User: Which surface of butyrophilin-like protein 9 is this antibody meant to cover? I have the target's Ig-like V-type domain and the starting Fv, with H: for the heavy chain and L: for the light chain, each numbered sequentially.
Target domain: EVEFPCHLWPQLDAQQMEIRWFRSQTFNVVHLYQEQQELPGRQMPAFRNRTKLVKDDIAYGSVVLQLHSIIPSDKGTYGCRF
Starting binder: VH: EVQLVESGGGLVQPKGSLKLSCAASGFTFHLAAMNWVRQAPGKGLEWVARIDGRSSGSVTYYADSVKDRFTISRDDSQSMLYLQMNNLKTEDTAMYYCVRISKGYWGQGTSVTVSS VL: DIQMTQSPASLSASVGETVTITCRASGNIYNQLAWFQQKQGKSPQLLVYNANKLADGVPSRFSGSGSGTQYSLKINSLQPEDFGSYYCQHHLNYHYTFGGGTKLEIK

Co-folded model of the target and the binder:
Amino acid sequence: EVEFPCHLWPQLDAQQMEIRWFRSQTFNVVHLYQEQQELPGRQMPAFRNRTKLVKDDIAYGSVVLQLHSIIPSDKGTYGCRF
Amino acid sequence: EVQLVESGGGLVQPKGSLKLSCAASGFTFHLAAMNWVRQAPGKGLEWVARIDGRSSGSVTYYADSVKDRFTISRDDSQSMLYLQMNNLKTEDTAMYYCVRISKGYWGQGTSVTVSS
Amino acid sequence: DIQMTQSPASLSASVGETVTITCRASGNIYNQLAWFQQKQGKSPQLLVYNANKLADGVPSRFSGSGSGTQYSLKINSLQPEDFGSYYCQHHLNYHYTFGGGTKLEIK
């Protein structure tokens, strides 16, 4: 399991924001949160069913993406954007 | 059920040291930012220190009144939060609470009395 | 650090009345404000976060409002269990400050 934190500065409520995790480029979607929903249809197939968004502190601008069942092809550079 | 249980309070002389502990259960501790908040007898609440979750680098923040004297730390493997208090002053006398502010989880507090 | 000025310091009211507690920040806190209730001898409990969002399990007679530097907590139709102390608290920039508190007593 690998964790990818994403923090908004200043510390604002992010519940209504789009939050995107990506691999290398922003169009390589690892996980998408938009309009208060997680959108698995927008994920790259390789990540589907392997990601869990921890939203406990989203109202405080903080989220963590968990990636489970790690495989060698997951190696690379990851980012997040609000 | 969420529980935060503080311990380590007591009577200590000025310029002394004390280490407080907080045992956490019922939530994923390493993901949570944790805080210490204190309340002097008959007084209001005063934030003391914060430590970010592990994935956020466990960055620490302090109130000016305790900066350079107190150190907040965590042990995520044991779900423990700590506050090392050095060079204690009588104005540090208070009930100390272990707190996850964003969720409103508060412990019962542990009492610290700094008196000669 | 941003300072919080809370008023009134104490307030007497009867069951069934509506009361309002205010909190003023020394600078814009962008709705990063919470309200807490503390009953005597107990730990504080979260009522409102982000200025106007009710915490889970909190009765709807509580409401928060405000923006910028001026914020309020309103308690409609006071119940016996509502008496105690109330605190505002900002969380902007991870340097937190509580207001001085408001003691709500039964008249």
């Amino acid at each position: 399991e690998v964790e990818f934190p994403c923090h908004l500065w200043p510390q604002l409520d992010a519940q209504q924001m789009e939050i995107r995790w990506f691999r290398s480029q922003t169009f390589n979607v690892v996980h998408l949160y938009q309009e208060q929903q997680e959108l698995p249809g927008r994920q790259m197939p390789a990540f589907r069913n392997r990601t869990k968004l921890v939203k406990d502190d989203i109202a405080y601008g903080s989220v963590v993406l968990q990636l489970h069942s790690i495989i060698p092809s997951d190696k690379g550079t990851y980012g997040c954007r609000f | 059920e969420v529980q935060l249980v503080e311990s380590g309070g007591g009577l200590v002389q000025p310029k002394g040291s004390l280490k407080l502990s907080c045992a956490a259960s019922g939530f994923t501790f390493h993901l949570a930012a944790m805080n210490w908040v204190r309340q002097a007898p008959g007084k209001g609440l005063e934030w003391v220190a914060r430590i970010d979750g592990r994935s956020s680098g466990s960055v620490t923040y302090y109130a000016d009144s305790v900066k350079d004297r107190f150190t907040i730390s965590r042990d995520d493997s044991q779900s423990m939060l700590y506050l090392q208090m050095n060079n204690l002053k009588t104005e540090d006398t208070a009930m100390y609470y272990c707190v996850r502010i964003s969720k409103g989880y508060w412990g019962q507090g542990t009492s610290v009395t700094v008196s000669s | 650090d941003i300072q919080m000025t809370q008023s009134p310091a104490s307030l007497s009211a009867s069951v069934g009345e509506t009361v309002t507690i205010t909190c003023r920040a020394s600078g814009n806190i962008y709705n990063q404000l919470a309200w807490f209730q503390q009953k005597q001898g107990k730990s504080p409990q979260l009522l409102v976060y982000n200025a106007n969002k009710l915490a889970d399990g909190v009765p709807s007679r509580f409401s928060g409002s405000g923006s910028g530097t001026q914020y309020s907590l309103k308690i409609n139709s006071l119940q016996p269990e509502d008496f105690g102390s109330y605190y505002c608290q900002h969380h902007l920039n991870y340097h937190y400050t509580f207001g001085g508190g408001t003691k709500l007593e039964i008249k």

Reply: It covers one continuous patch on the target. The strands supply Glu3, Pro5, His7, Val54, Ser62, Val64 and Gln66. The loops supply the run from Trp9 to Asp13, plus Asp56, Asp57, Ala59 and Tyr60. So the patch mixes greasy and aromatic surface with several acidic side chains. Everything here, poses and binding verdicts alike, is computed by structure prediction; none of it has been measured. The starting binder has no pose that can be trusted, so its own contacts are unknown.

User: Start with H:Arg100, in CDR-H3. What is the expected affinity change with asparagine in its place?

Reply: A decrease is predicted, so the starting binder remains the incumbent. Neither version is placed reliably on the target, so contacts can't explain the result. The replacement does remove a positive charge, and that may matter against a patch with several acids.

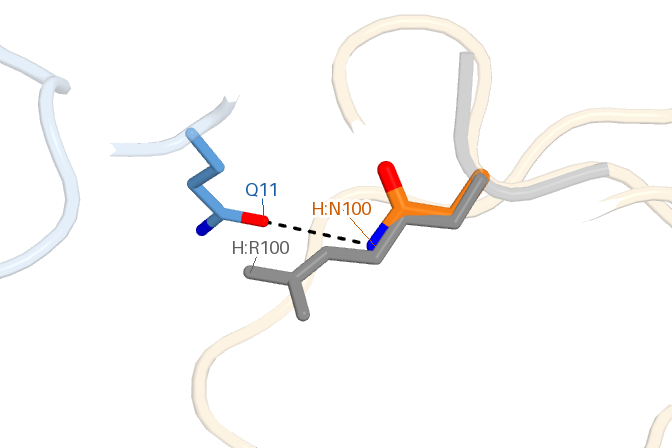
Asparagine in place of H:Arg100, with the old side chain gray, the new one orange and the target's Gln11 blue; the old binder is laid onto the new pose. The close-ups each come from a single predicted structure, whose polar contacts are dashed; the text follows the consensus of the predictions, so the two can differ.

User: Next is H:Arg54, in CDR-H2, again replaced by asparagine. Where does this mutant stand relative to the incumbent?

Reply: Behind it, by the prediction, and the incumbent stays. The pose is again uncertain before and after, so no contact can be blamed. Asparagine is polar but uncharged, so loss of the arginine's positive charge is again a possible reason, not an established one.

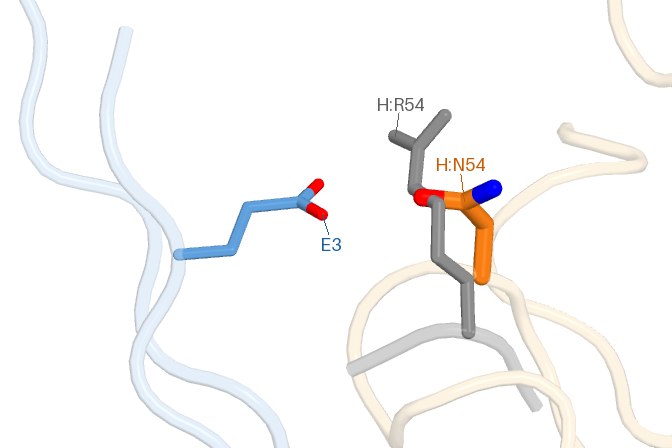
Asparagine in place of H:Arg54, shown near the target's Glu3.

User: Now two replacements at once: arginine for H:Leu31 in CDR-H1, and aspartate for H:Ser102 in CDR-H3. True or false: this mutant binds less tightly than the incumbent?

Reply: True, as predicted; the incumbent is unchanged. The two replacements were made together, so the loss can't be assigned to either, and there is still no dependable pose to consult. One plausible contributor is the new aspartate, which brings negative charge to a binder facing an acidic patch.

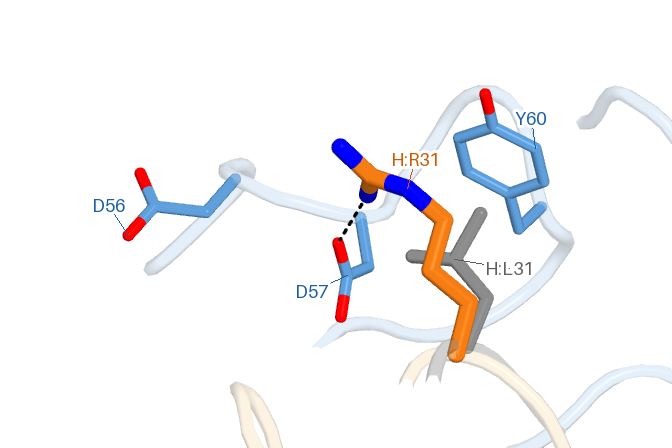
Arginine in place of H:Leu31, shown with the target's Asp56, Asp57 and Tyr60; the old binder is laid onto the new pose.

User: Turn to CDR-L3, with tyrosine in place of both L:Leu92 and L:Asn93. I need a binder at least as good as the incumbent. Does this one clear the bar?

Reply: No, it is predicted to fall short, and the incumbent is kept. The model settles on no pose for either version, so the contacts are silent. Two large aromatic rings replace smaller side chains, and the loop may not accommodate that much bulk. Which tyrosine matters more is unknown.

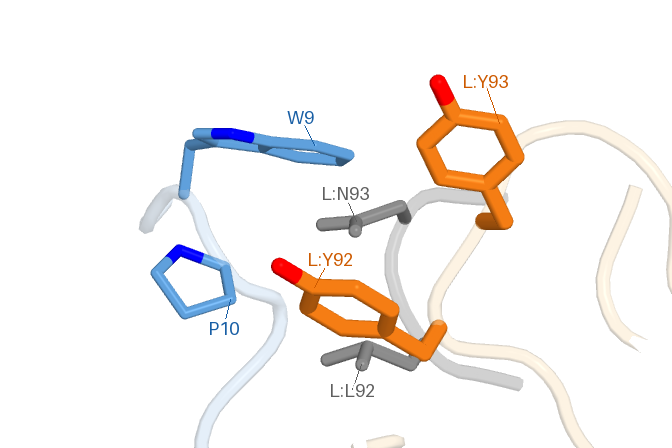
Tyrosines in place of L:Leu92 and L:Asn93, shown with the target's Trp9 and Pro10.

User: Another pair: glutamate for H:Asp52 in CDR-H2, and threonine for H:Ser102 in CDR-H3. What does this do to binding?

Reply: It is predicted to enhance binding, and this mutant becomes the incumbent. It also has a pose that can be read. H:Thr102 hydrogen-bonds to the target's Asp57, while its backbone hydrogen-bonds to Tyr60 and its side chain rests against that same tyrosine. H:Glu52 makes no lasting contact with the target. The visible contacts therefore sit with the threonine, which keeps serine's hydroxyl and adds a methyl group. Still, the two replacements came together and the earlier contacts are unknown, so the credit stays shared.

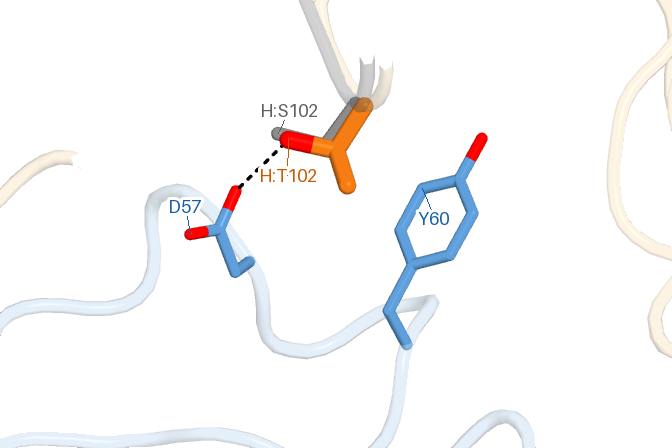
Threonine in place of H:Ser102, shown with the target's Asp57 and Tyr60.

User: With those two carried forward, put alanine in place of H:Ser55 in CDR-H2. Should this mutant be considered a downgrade?

Reply: No, an upgrade by prediction, and it becomes the new incumbent. H:Ser55 lay against the target's Pro5; H:Ala55 keeps that contact and adds Val64. Losing a polar hydroxyl probably suits this greasy spot. The light chain changes too: L:Tyr30 now packs against Trp9 and Pro10, and L:Gln32 against Pro10.

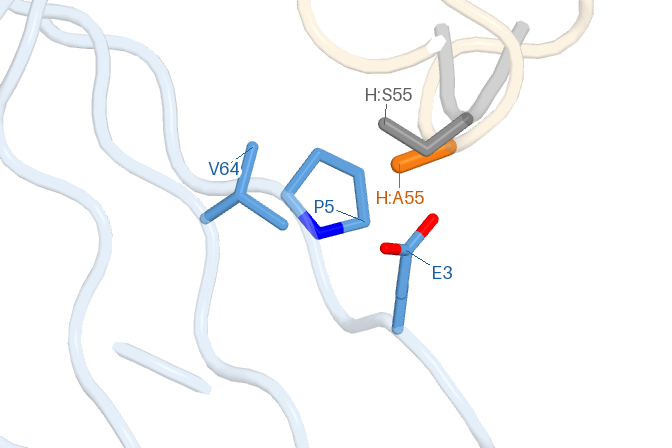
Alanine in place of H:Ser55, shown with the target's Glu3, Pro5 and Val64.

User: Now the light chain: valine for L:Gln32 in CDR-L1, together with histidine for L:Tyr96 in CDR-L3. What affinity change is expected?

Reply: None to speak of, according to the prediction, and the incumbent is retained. L:Gln32 touches the target's Pro10, Gln11 and Leu12 and hydrogen-bonds to the backbone of Gln11. Valine keeps the packing but cannot make that bond. L:Tyr96 only grazes Gln11, and the histidine has no stable contact. Against this, L:Leu92 now packs on Trp9 and L:Asn93 hydrogen-bonds to it. These gains may offset the loss, though the pairing hides what each replacement does.

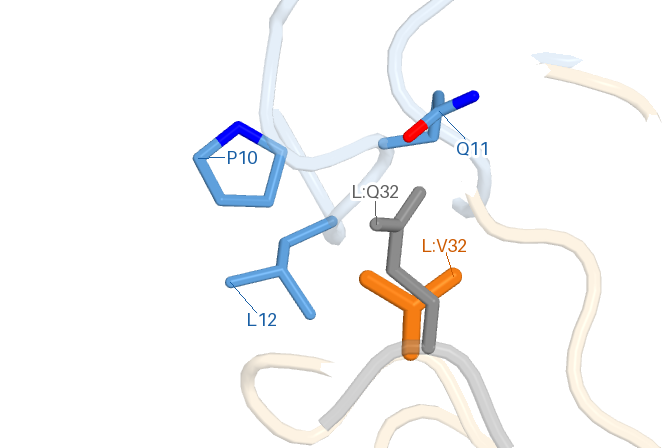
Valine in place of L:Gln32, shown with the target's Pro10, Gln11 and Leu12.

User: So L:Gln32 and L:Tyr96 are back. Try aspartate in place of L:Asn93, in CDR-L3. Where does it stand relative to the incumbent?

Reply: Far behind it, the model predicts, so the incumbent holds. L:Asn93 had only glancing contact with the target's Trp9 and Gln11, whereas L:Asp93 packs on Trp9. Nearby, L:Tyr30 leaves Trp9 and Pro10 for Leu12, and L:Gln32 loses Pro10. L:Leu92 gains Pro10, and L:Asn50 gains a hydrogen bond to Asp13. This mixed exchange doesn't account for so large a drop. The added negative charge is a reasonable suspect, since the side chain is otherwise similar in size.

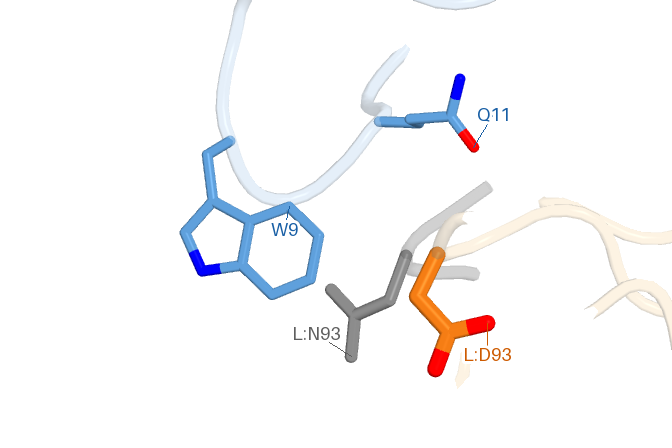
Aspartate in place of L:Asn93, shown with the target's Trp9 and Gln11; the old binder is laid onto the new pose.

User: Back to L:Gln32, this time with threonine alone. True or false: this mutant binds less tightly than the incumbent?

Reply: False; it is predicted to bind more tightly, and it takes over as the incumbent. Judged by its own contacts, that is surprising. L:Thr32 keeps only Leu12, giving up Pro10, Gln11 and the hydrogen bond to the Gln11 backbone. The gains are elsewhere: H:Thr102 packs on Asp57, L:Leu92 packs on Trp9, and L:Asn93 hydrogen-bonds to Trp9. A smaller side chain may let its neighbors settle better.

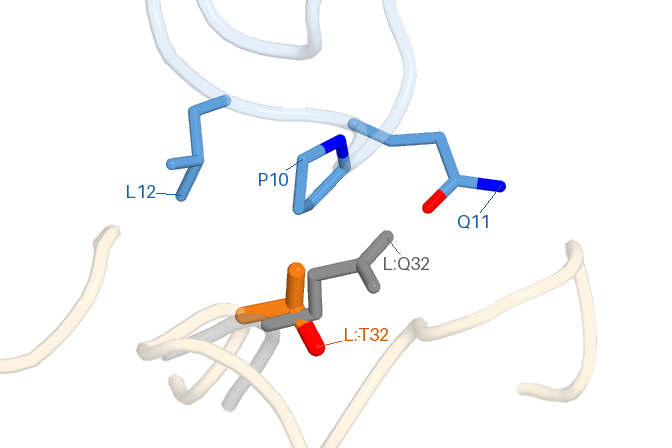
Threonine in place of L:Gln32, shown with the target's Pro10, Gln11 and Leu12.

User: Then go the other way at that position, with tryptophan in place of L:Thr32. Does this mutant at least match the incumbent?

Reply: No, it falls far short in the prediction, and L:Thr32 stays. The threonine packs on the target's Leu12; with tryptophan, the model no longer commits to any pose. The likeliest reason is size: a bulky ring system where a small side chain had fitted.

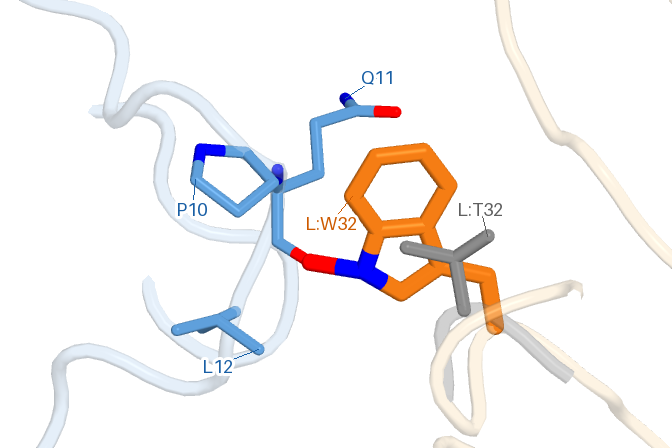
Tryptophan in place of L:Thr32, shown with the target's Pro10, Gln11 and Leu12.

User: What does aspartate do in place of L:Asn50, in CDR-L2?

Reply: It severely impairs predicted binding, and the incumbent is untouched. L:Asn50 packs on the target's Leu12 and hydrogen-bonds to the backbone of Ala59. With aspartate, no reliable pose remains. The two side chains are close in size, so the new negative charge is the probable culprit, with the target's Asp13 in this region.

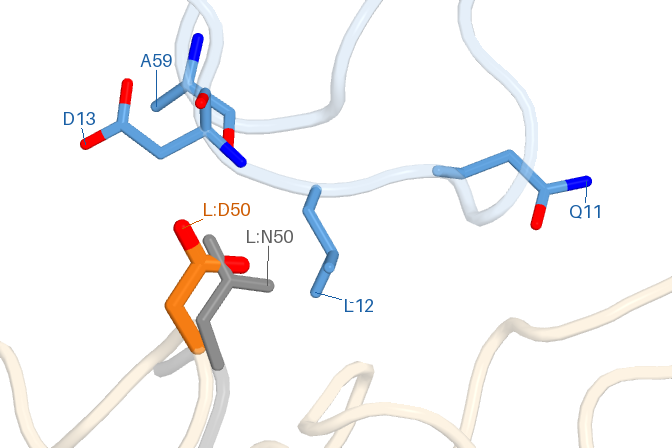
Aspartate in place of L:Asn50, laid onto the earlier design's pose, shown with the target's Gln11, Leu12, Asp13 and Ala59.

User: Return to L:Thr32 and put phenylalanine there. Is that a downgrade from the incumbent?

Reply: Yes, a steep one by prediction, so threonine is kept. Its packing on Leu12 is replaced by a pose too uncertain to interpret. Phenylalanine is smaller than tryptophan but still much larger than threonine, so excess bulk again seems the best inference.

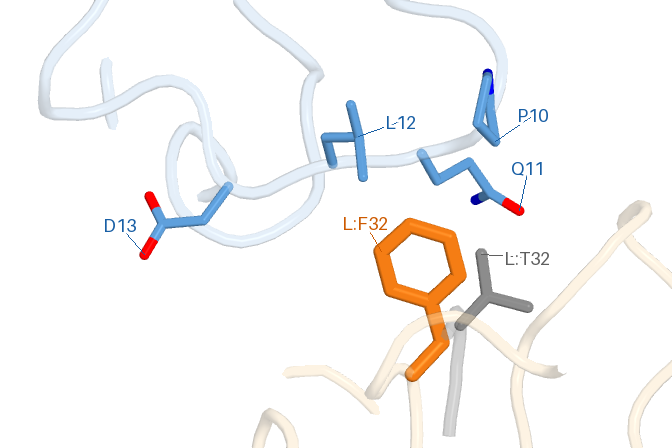
Phenylalanine in place of L:Thr32, shown with the target's Pro10, Gln11, Leu12 and Asp13.

User: Now a framework residue beside CDR-L2: leucine in place of L:Tyr49. What affinity change is expected?

Reply: An increase, by the model's estimate, and this mutant becomes the incumbent. L:Tyr49 merely brushes the target's Asp13, Gln15, Ala59 and Tyr60. L:Leu49 packs firmly on Ala59 and Tyr60, perhaps because a compact greasy side chain suits that surface better. Around it, L:Thr32 gains packing on Pro10 and Gln11, and L:Leu92 gains Pro10. The cost is L:Asn50's hydrogen bond to the Ala59 backbone.

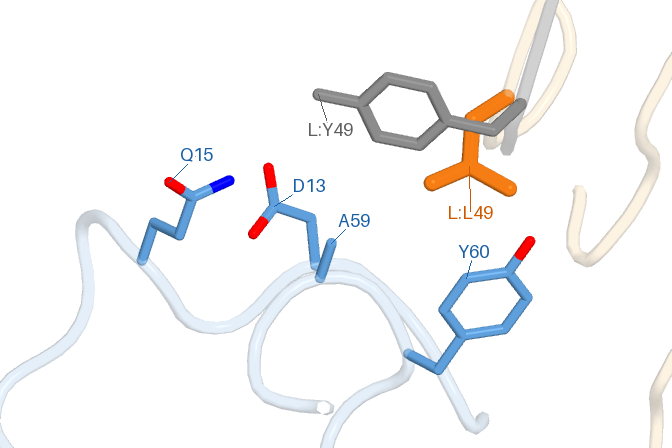
Leucine in place of L:Tyr49, shown with the target's Asp13, Gln15, Ala59 and Tyr60.

User: Since L:Asn50 has lost that bond, try arginine in its place. Where does this mutant stand relative to the incumbent?

Reply: Far behind, as predicted, and the incumbent remains. Yet the arginine looks busy: it packs on the target's Asp13, Ala59 and Tyr60 and hydrogen-bonds to the Ala59 backbone, where L:Asn50 packed only on Leu12. H:Ala55 also gains Pro5, and L:Tyr30 gains Leu12. In exchange, H:Thr102 loses its packing on Asp57, L:Tyr30 loses Trp9, and L:Thr32 loses Pro10. The long side chain may disturb its neighbors, but the contacts don't fully explain so large a fall.

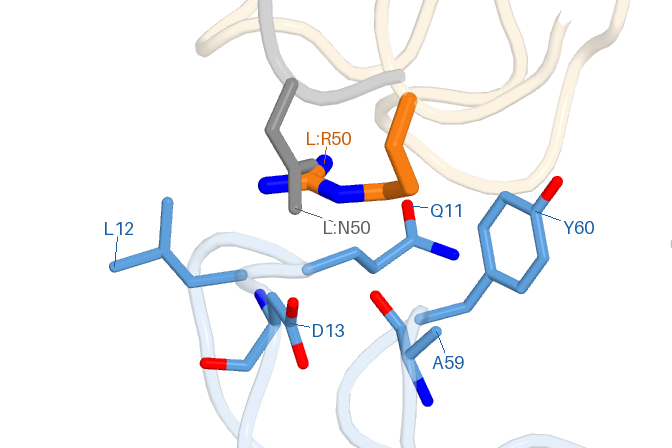
Arginine in place of L:Asn50, shown with the target's Gln11, Leu12, Asp13, Ala59 and Tyr60.

User: One more pair: threonine for H:Arg54 in CDR-H2, and leucine for L:Tyr30 in CDR-L1. True or false: this mutant binds less tightly than the incumbent?

Reply: True, and by a wide margin in the prediction; the incumbent stands. H:Arg54 barely reaches the target's Glu3, and threonine has no stable contact. L:Tyr30 packs on Trp9 and Pro10, while leucine packs on Leu12 instead. H:Ala55 loses Val64, and L:Thr32 loses Pro10 and Gln11. There are gains: H:Leu31 packs on Val64, H:Ser56 on His7, and H:Arg100 forms a salt bridge with Asp57. Losing the aromatic ring beside Trp9 and Pro10 may weigh most, but the pairing leaves that unproven.

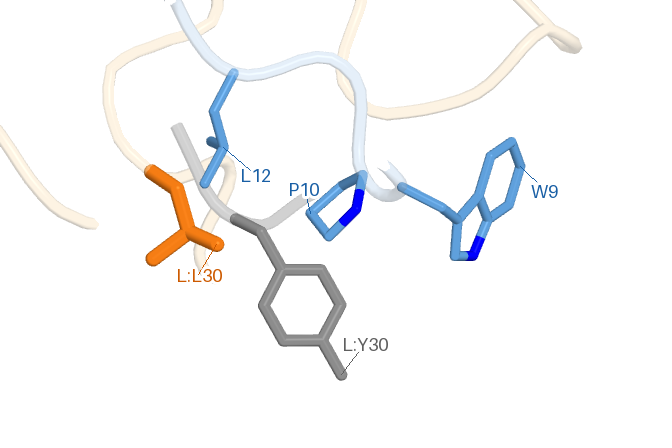
Leucine in place of L:Tyr30, shown with the target's Trp9, Pro10 and Leu12.

User: Which design is the overall best, and what holds it together?

Reply: It is the incumbent from the L:Tyr49 replacement, carrying H:Glu52, H:Ala55, H:Thr102, L:Thr32 and L:Leu49. It is predicted to bind far better than the starting binder, with a confidently modelled interface.
Best design: VH: EVQLVESGGGLVQPKGSLKLSCAASGFTFHLAAMNWVRQAPGKGLEWVARIEGRASGSVTYYADSVKDRFTISRDDSQSMLYLQMNNLKTEDTAMYYCVRITKGYWGQGTSVTVSS VL: DIQMTQSPASLSASVGETVTITCRASGNIYNTLAWFQQKQGKSPQLLVLNANKLADGVPSRFSGSGSGTQYSLKINSLQPEDFGSYYCQHHLNYHYTFGGGTKLEIK

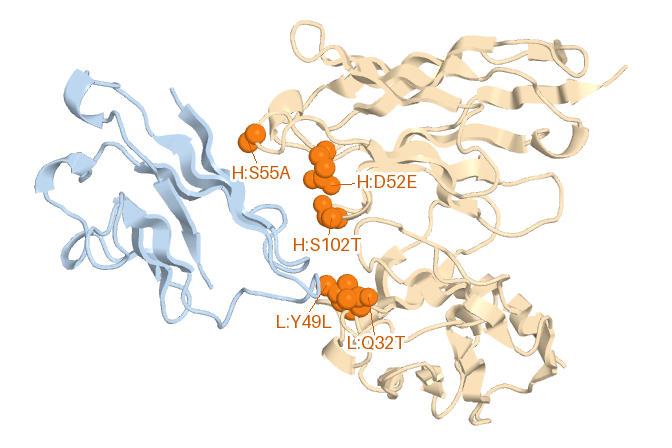
The whole final complex, with the target pale blue, the binder pale orange and the side chains that differ from the start as orange spheres.

User: What, then, does this target want from a binder?

Reply: The predictions favor a heavy chain that meets the acids and the strand surface. H:Arg100 forms a salt bridge with the target's Asp56, and H:Thr102 hydrogen-bonds to Asp57 and packs on Tyr60. Keep a positive charge at H:100 and a small hydroxyl side chain at H:102. Keep H:55 small and nonpolar, against Glu3 and Val64. Retaining H:Arg54 is also favored, though its contact is weak and the reason uncertain.

On the light chain, L:Tyr30 offers an aromatic ring to Trp9 and Pro10, and L:Leu92 packs on the same pair. L:Asn93 hydrogen-bonds to Trp9. L:32 wants a small side chain: threonine is favored, valine came out level when paired with another change, and large aromatics fare badly. L:49 favors leucine against Ala59 and Tyr60. L:50 favors a compact, neutral asparagine on Leu12, while L:Lys53 forms a salt bridge with Asp13.

Avoid added negative charge at L:50 and L:93, and probably at H:102, where aspartate was tried only in a pair. Avoid bulk at L:32 and a long arginine at L:50. Don't judge a replacement by its own contacts alone: threonine at L:32 lost several and was still predicted to improve binding, while arginine at L:50 gained several and was predicted to do far worse.